# Varying a minibinder against a metal-dependent phosphohydrolase

A surface that mixes greasy side chains, charged groups and exposed backbone poses a double problem: a binder must cover the nonpolar parts while replacing the water it strips from the polar ones. The target here, a metal-dependent phosphohydrolase from Actinomycetes, presented such a site to a 76-residue minibinder. All structures and changes in binding came from computation, not experiment.

Target sequence: MEDQWNRAVRVLGGVPTDAAADLTQRYGEPHRAYHNAFHVAAVLREAWEIADVSAEDWALLTLAICAHDVVYDARPGDDERASAAWAREKLTEAGLAERHVAKVSELVLATLGHQSDDPLAHILLDADLSILGADPVVYDGYAVAVRAEYSAVPDDLWRQGRSKVLRGLLDRADLFHTPQAVARWDAPARENLRRELSTLRDNAPKL

Starting binder: NLQLKTFLIILRKFLELLKNPEKYSKKTRDFVRRAMLDYYNVFKENEPKYSKAYAKDPKDYKELVKIFEEFEALEK

Computed backbone of the complex, before any changes:
Amino acid sequence: MEDQWNRAVRVLGGVPTDAAADLTQRYGEPHRAYHNAFHVAAVLREAWEIADVSAEDWALLTLAICAHDVVYDARPGDDERASAAWAREKLTEAGLAERHVAKVSELVLATLGHQSDDPLAHILLDADLSILGADPVVYDGYAVAVRAEYSAVPDDLWRQGRSKVLRGLLDRADLFHTPQAVARWDAPARENLRRELSTLRDNAPKL
Amino acid sequence: NLQLKTFLIILRKFLELLKNPEKYSKKTRDFVRRAMLDYYNVFKENEPKYSKAYAKDPKDYKELVKIFEEFEALEK
């Protein structure tokens, strides 16, 4: 992660700073069970496998992928905005042109709603959701890890909130954006989402 | 630390799956192995920082190290 960040900064004409060390510290925070350095590494790998982009665009994607969860407090909306602000600050300090700083910030912000008209954002968003299309054993590990990150939320409120998120994802025609991601992940992701949603219904306490 | 304990449970399940190849399809084993390789590589890159970050959870950190040592041995 640190070497990939620093390489991307150099490709875009900047000078590496202490931002890479801050990334490692933040992704190593003890409250992260899923949204940690392991998640970032997986998103980088999955993005690389579906990307057909220039070296400049890959550098922009690398920075956006590294930064997209750099602030994570299990506060949707606030986390994505703070992560985009972190990226803007650190990349400005590294001397990147404003065009590139703005692009990385916009890519990070696209993770808030997982929607964009930007083809570059589509690669990020698809790679970020690739876990949904994993083998059921891997998906179930992800679901347990996310539950642990929301451990302060009582079980009944968790089931209600999680069910809403899963139904929202299933209702999207465009869960994945790129043809490569659709072919690879769409069907297995919908199977996993339906399976988890069914489990949440079956475990609901009687009123 | 609930998050570290949860992560250890997940990693241990993955490792045991890989130790019992006759119970799972090649497709499932390949997915799990790839996930474990990603986790292993991140751990090795950041090992000094993880040792410091988990200083308050020494038993759980030792289990994390043991899981990755067992995985490394399995991959020989």

The binder's first helix ran from the target's Pro30–Ala33 loop to its Val137 and Val138. The second passed target Asp135, Arg45 and Phe38. Each round mutated the best design so far, called the reference, and was judged against it.

## Round 1: Q3F and A55P

This pair was predicted to impair binding and was dropped. Binder Gln3 had hydrogen-bonded to the backbone of target Ala148, which a phenylalanine side chain cannot do, while Ala55 sat in a binder loop without steady target contact. The variant could not be placed reliably, leaving the cause open.

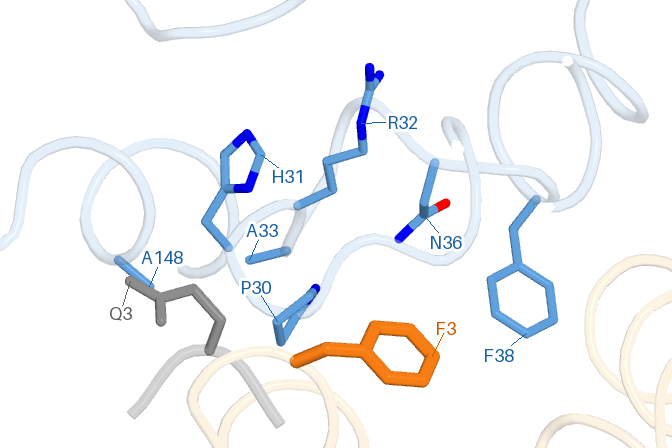
Q3F near target Pro30–Ala33 and Ala148, with the old side chain gray, the new one orange and target residues blue. Throughout, dashed lines are the polar contacts of just the one model drawn; a bond that most other predictions lack is treated as absent in the text.

## Round 2: R34V and V42L

Predicted affinity fell with these second-helix mutations, and the reference stood. Binder Arg34 had formed a salt bridge with target Glu49, despite lying near target Arg45 and Arg184, and binder Val42 had touched target Ala37 and Phe38. Losing the bridge or crowding that contact could be responsible, but no dependable structure emerged.

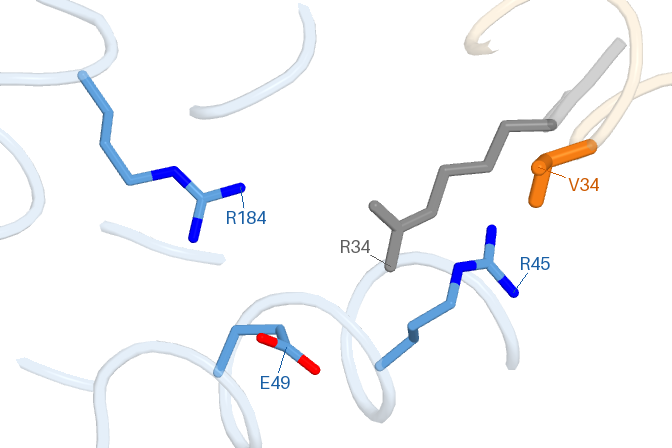
R34V with target Arg45, Glu49 and Arg184.

## Round 3: T6F and T28N

The variant was expected to be a weaker binder and was set aside. Binder Thr6 had rested against target Val144 and Ala148, and binder Thr28 had hydrogen-bonded to target Asp135. A phenyl ring may have been too bulky, although the new arrangement was uncertain and either mutation could have contributed.

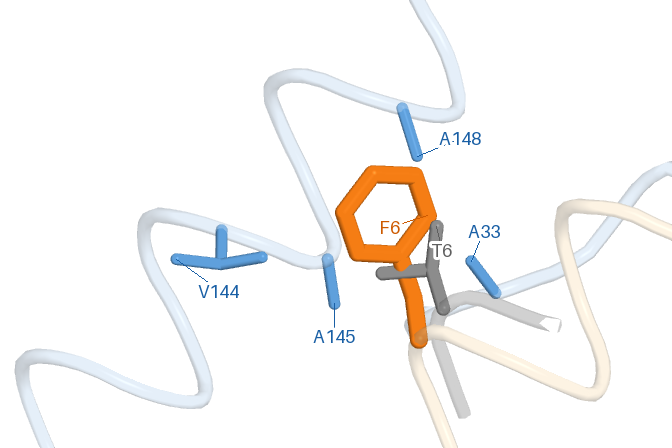
T6F among target Ala33, Val144, Ala145 and Ala148.

## Round 4: T28N

Alone, T28N was also predicted to impair binding, so threonine stayed. Asparagine can donate a hydrogen bond, but its amide reaches farther than a hydroxyl and may have met target Asp135 poorly. There was no trustworthy model of the complex to check this.

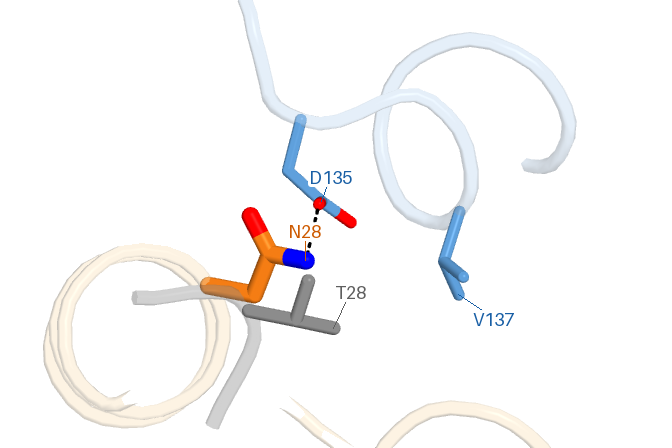
T28N beside target Asp135 and Val137.

## Round 5: D38E

The modelled interaction got weaker with D38E, which was discarded. Asp38, in the binder's second helix, had formed a salt bridge with target Arg45. Glutamate keeps the charge but adds a methylene, suggesting that reach mattered too, though its contacts could not be established.

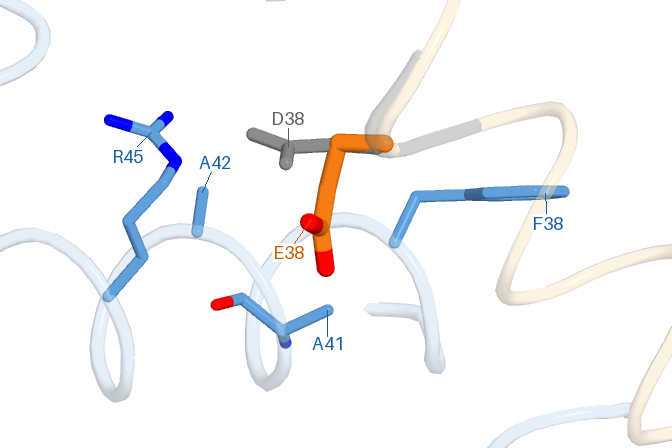
D38E laid onto the reference's pose, near target Ala42 and Arg45.

## Round 6: F7Y and Y39L

This variant was predicted to bind more weakly and was not kept. Binder Phe7 and Tyr39, one from each helix, had both leaned on target Phe38. Adding a hydroxyl to one ring or replacing the other might have disturbed that nonpolar cluster, but the binding geometry was unresolved.

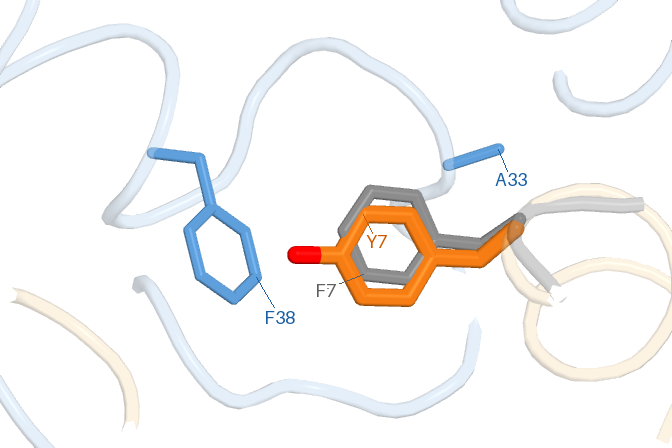
F7Y superimposed on the reference's pose, with target Ala33 and Phe38.

## Round 7: Q3F

Q3F alone left predicted affinity about the same, and the reference was retained. Binder Phe3 gave up the hydrogen bond to target Ala148, but lay against target Arg32 and Phe38 and bonded backbone to backbone with target Pro30. These exchanges may have balanced out. The comparison also implicated A55P in round 1, perhaps because proline constrained the binder's loop.

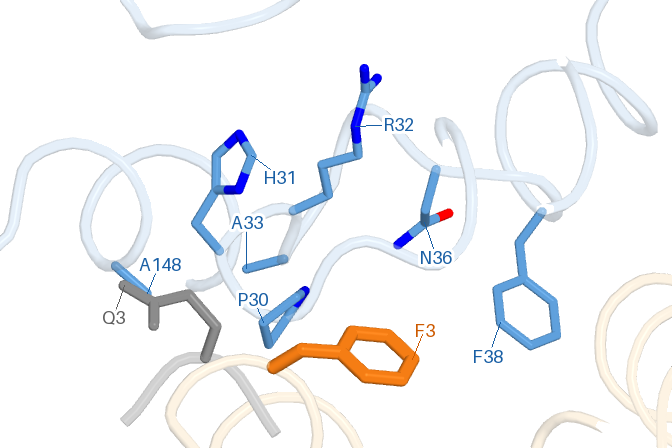
Q3F with target Pro30, Arg32, Phe38 and Ala148.

## Round 8: N1H and T6I

Predicted affinity fell, and neither mutation was carried forward. Asn1, at the binder's tip, had hydrogen-bonded to the backbone of target Pro30. Histidine may have disrupted this, or isoleucine may have crowded target Val144 and Ala148 where binder Thr6 had fitted. The modelled placement was too uncertain to decide.

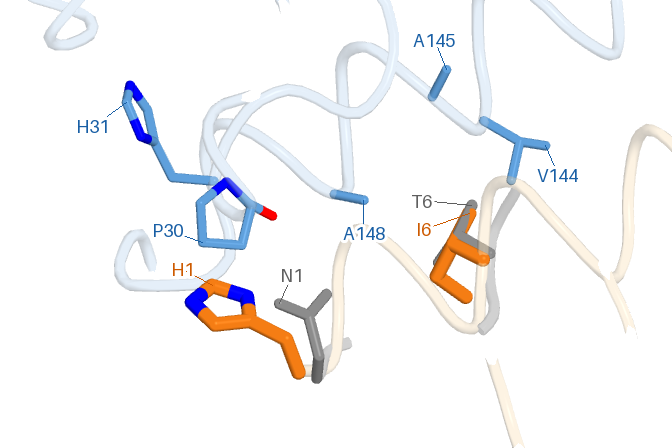
T6I and N1H near target Pro30, His31, Val144 and Ala148.

## Round 9: T28S

With T28S, the design was predicted to bind much more tightly and became the reference. Binder Ser28 kept the hydrogen bond to target Asp135 but, lacking threonine's methyl group, no longer pressed against it. Far away, binder Leu2 gained contacts with target His31 and Ala148, and binder Gln3 replaced Asn1 in bonding to the backbone of target Pro30. The binder may have settled differently, since the local change hardly explained so large a gain.

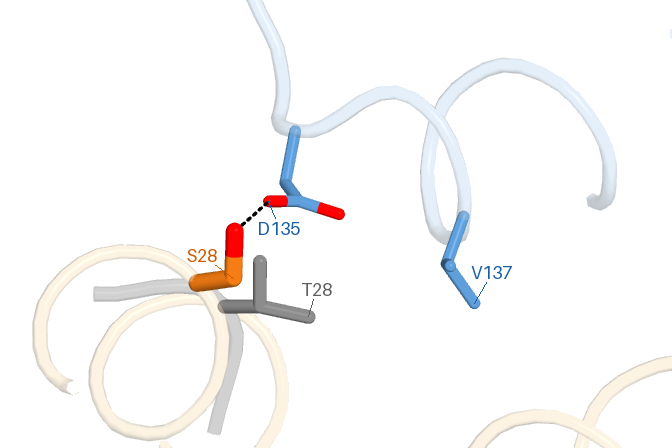
T28S next to target Asp135 and Val137.

## Round 10: L2Y and Y39A

The modelled interaction became far weaker, and the pair was rejected. Binder Leu2 had nestled against target His31 and Ala148, where tyrosine would need more room. Alanine removed the ring that binder Tyr39 had set against target Phe38. Crowding and lost packing were both plausible, with no reliable complex to distinguish them.

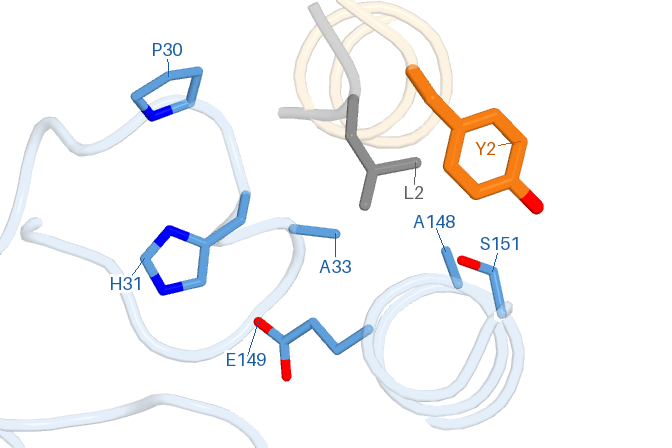
L2Y near target His31, Ala33 and Ala148.

## Round 11: L17V and S28T

Predicted affinity rose, and both mutations entered the reference. Val17, in the binder's first helix, touched target Val137 as leucine had. The restored binder Thr28 again both hydrogen-bonded to and rested on target Asp135.

This design differed from the start only by L17V, yet outranked a variant already far ahead of the start. Valine was therefore favored over leucine alongside Thr28, perhaps because a shorter side chain let the helix sit closer. Serine was never paired with Val17, so the return to threonine could not itself be credited.

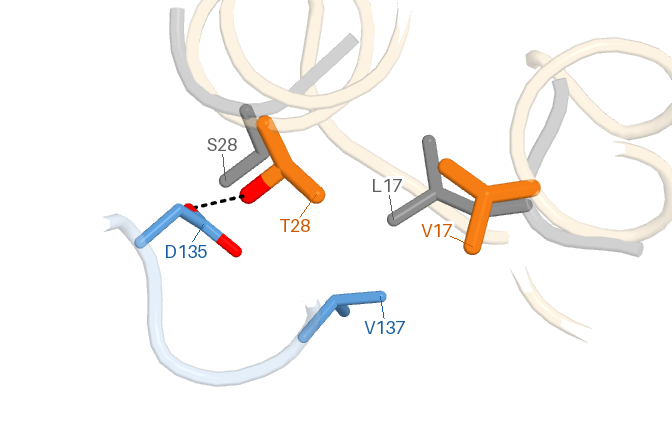
S28T and L17V with target Asp135 and Val137.

## Round 12: Q3Y

Q3Y was predicted to impair binding, so glutamine remained. In the reference, binder Gln3 hydrogen-bonded to the backbone of target Glu29, Pro30 and Arg32. Tyrosine lay along more of that loop but bonded to target Pro30 and His31 instead. Its rigid ring may have matched the loop's polar groups less well than a flexible amide, although phenylalanine had been tolerated in the starting design.

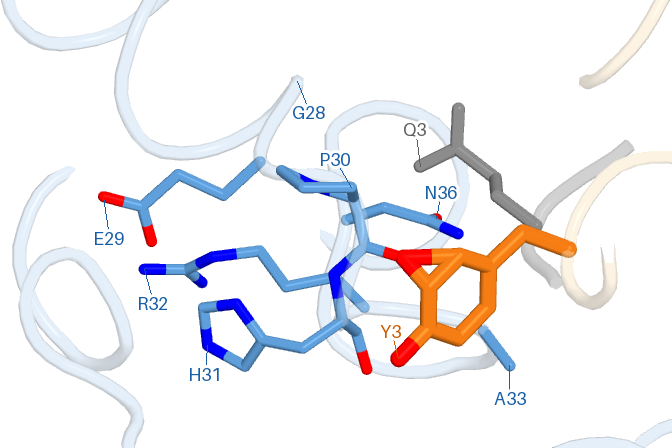
Q3Y along the target's Gly28–Ala33 segment.

## Round 13: N1V and F31I

Predicted affinity fell sharply, and the reference was unchanged. Binder Asn1 had only grazed target Pro30, and valine found no steady partner. In the binder's second helix, Ile31 kept phenylalanine's contact with target Asp135 but lost target Ala134. Binder Gln3 also lost its backbone bond to target Pro30. Either a loosened tip or an awkwardly branched side chain at position 31 could have been responsible.

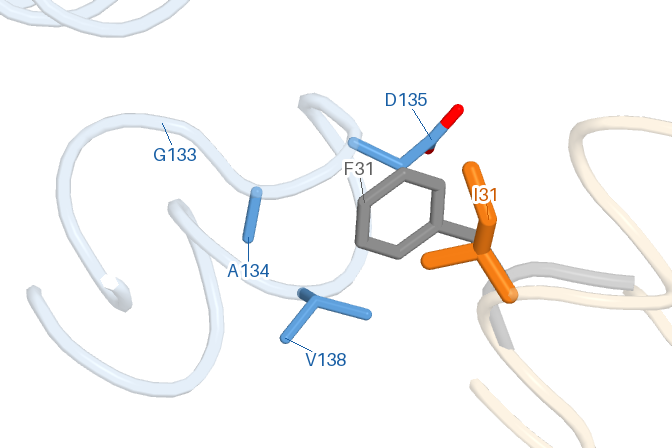
F31I near target Ala134, Asp135 and Val138.

## Round 14: V42I

The modelled interaction was essentially unchanged, and V42I was not adopted. Binder Ile42 met target Phe38 just as valine had, so the extra carbon apparently added little useful packing.

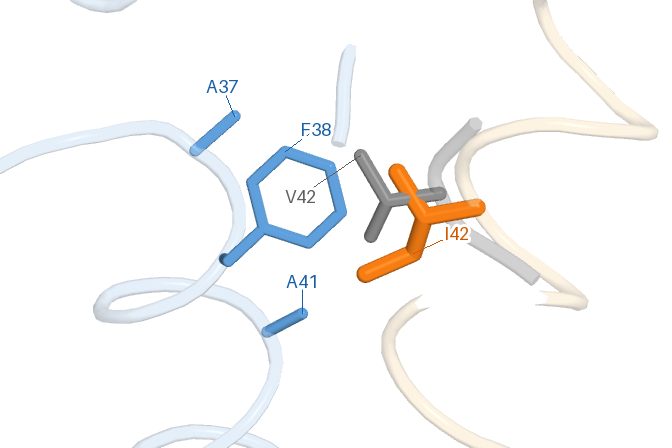
V42I beside target Ala37, Phe38 and Ala41.

## Round 15: F7M and F31G

This variant was expected to be a stronger binder and became the reference. Binder Met7 kept contact with target Phe38 but no longer reached target Asn36, while binder Gly31 only brushed target Asp135 and Val138. Elsewhere, binder Leu2 gained target Ala33 and binder Lys13 gained target Val137. Flexible methionine, the space freed by glycine, or both may have allowed a better fit, but neither mutation was tested alone.

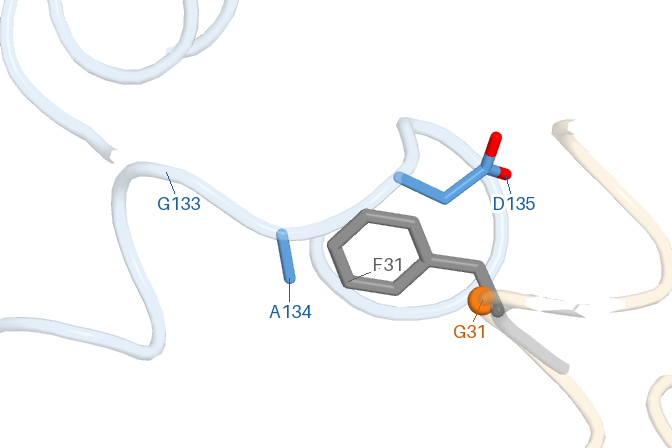
F31G opposite target Gly133, Ala134 and Asp135.

## The final design

The best design carried F7M, L17V and F31G, and was predicted to bind far more tightly than the start, with a confidently modelled interface.

Final sequence: NLQLKTMLIILRKFLEVLKNPEKYSKKTRDGVRRAMLDYYNVFKENEPKYSKAYAKDPKDYKELVKIFEEFEALEK

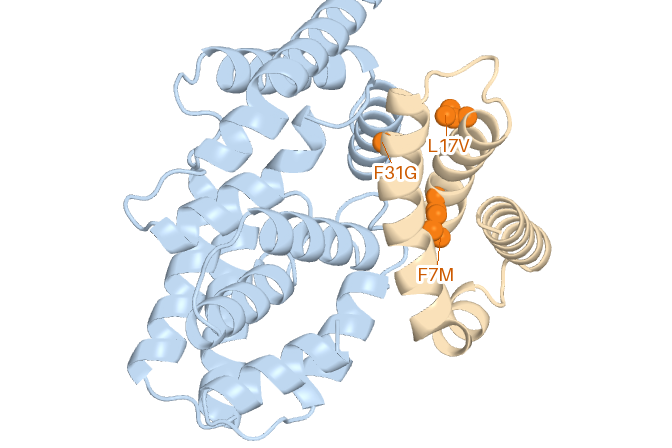
The final complex, with the target pale blue, the binder pale orange and side chains that differ from the start as orange spheres.

## What this target wants from a binder

The predictions favored nonpolar cover for two patches. Binder Met7, Tyr39, Val42 and Tyr50 gathered around target Phe38, with isoleucine about as suitable at position 42. Binder Lys13, Phe14, Val17 and Val32 met target Val137, with compact valine preferred at 17. Nearby, binder position 31 needed no side chain when accompanied by Met7.

Among polar contacts, the models favored a short hydroxyl side chain at binder position 28 for target Asp135, aspartate at 38 for target Arg45, and glutamine at 3 for the target's loop backbone. Binder Arg34 formed salt bridges with target Glu46 and Glu49, as binder Lys49 did with target Glu2.

The predictions argued against binder Asn28, Glu38, Tyr3 and probably Pro55. Larger residues at binder positions 2 and 6, Val1 with Ile31, and removal of Arg34 or Tyr39 also looked unfavorable, though that evidence came only from paired mutations.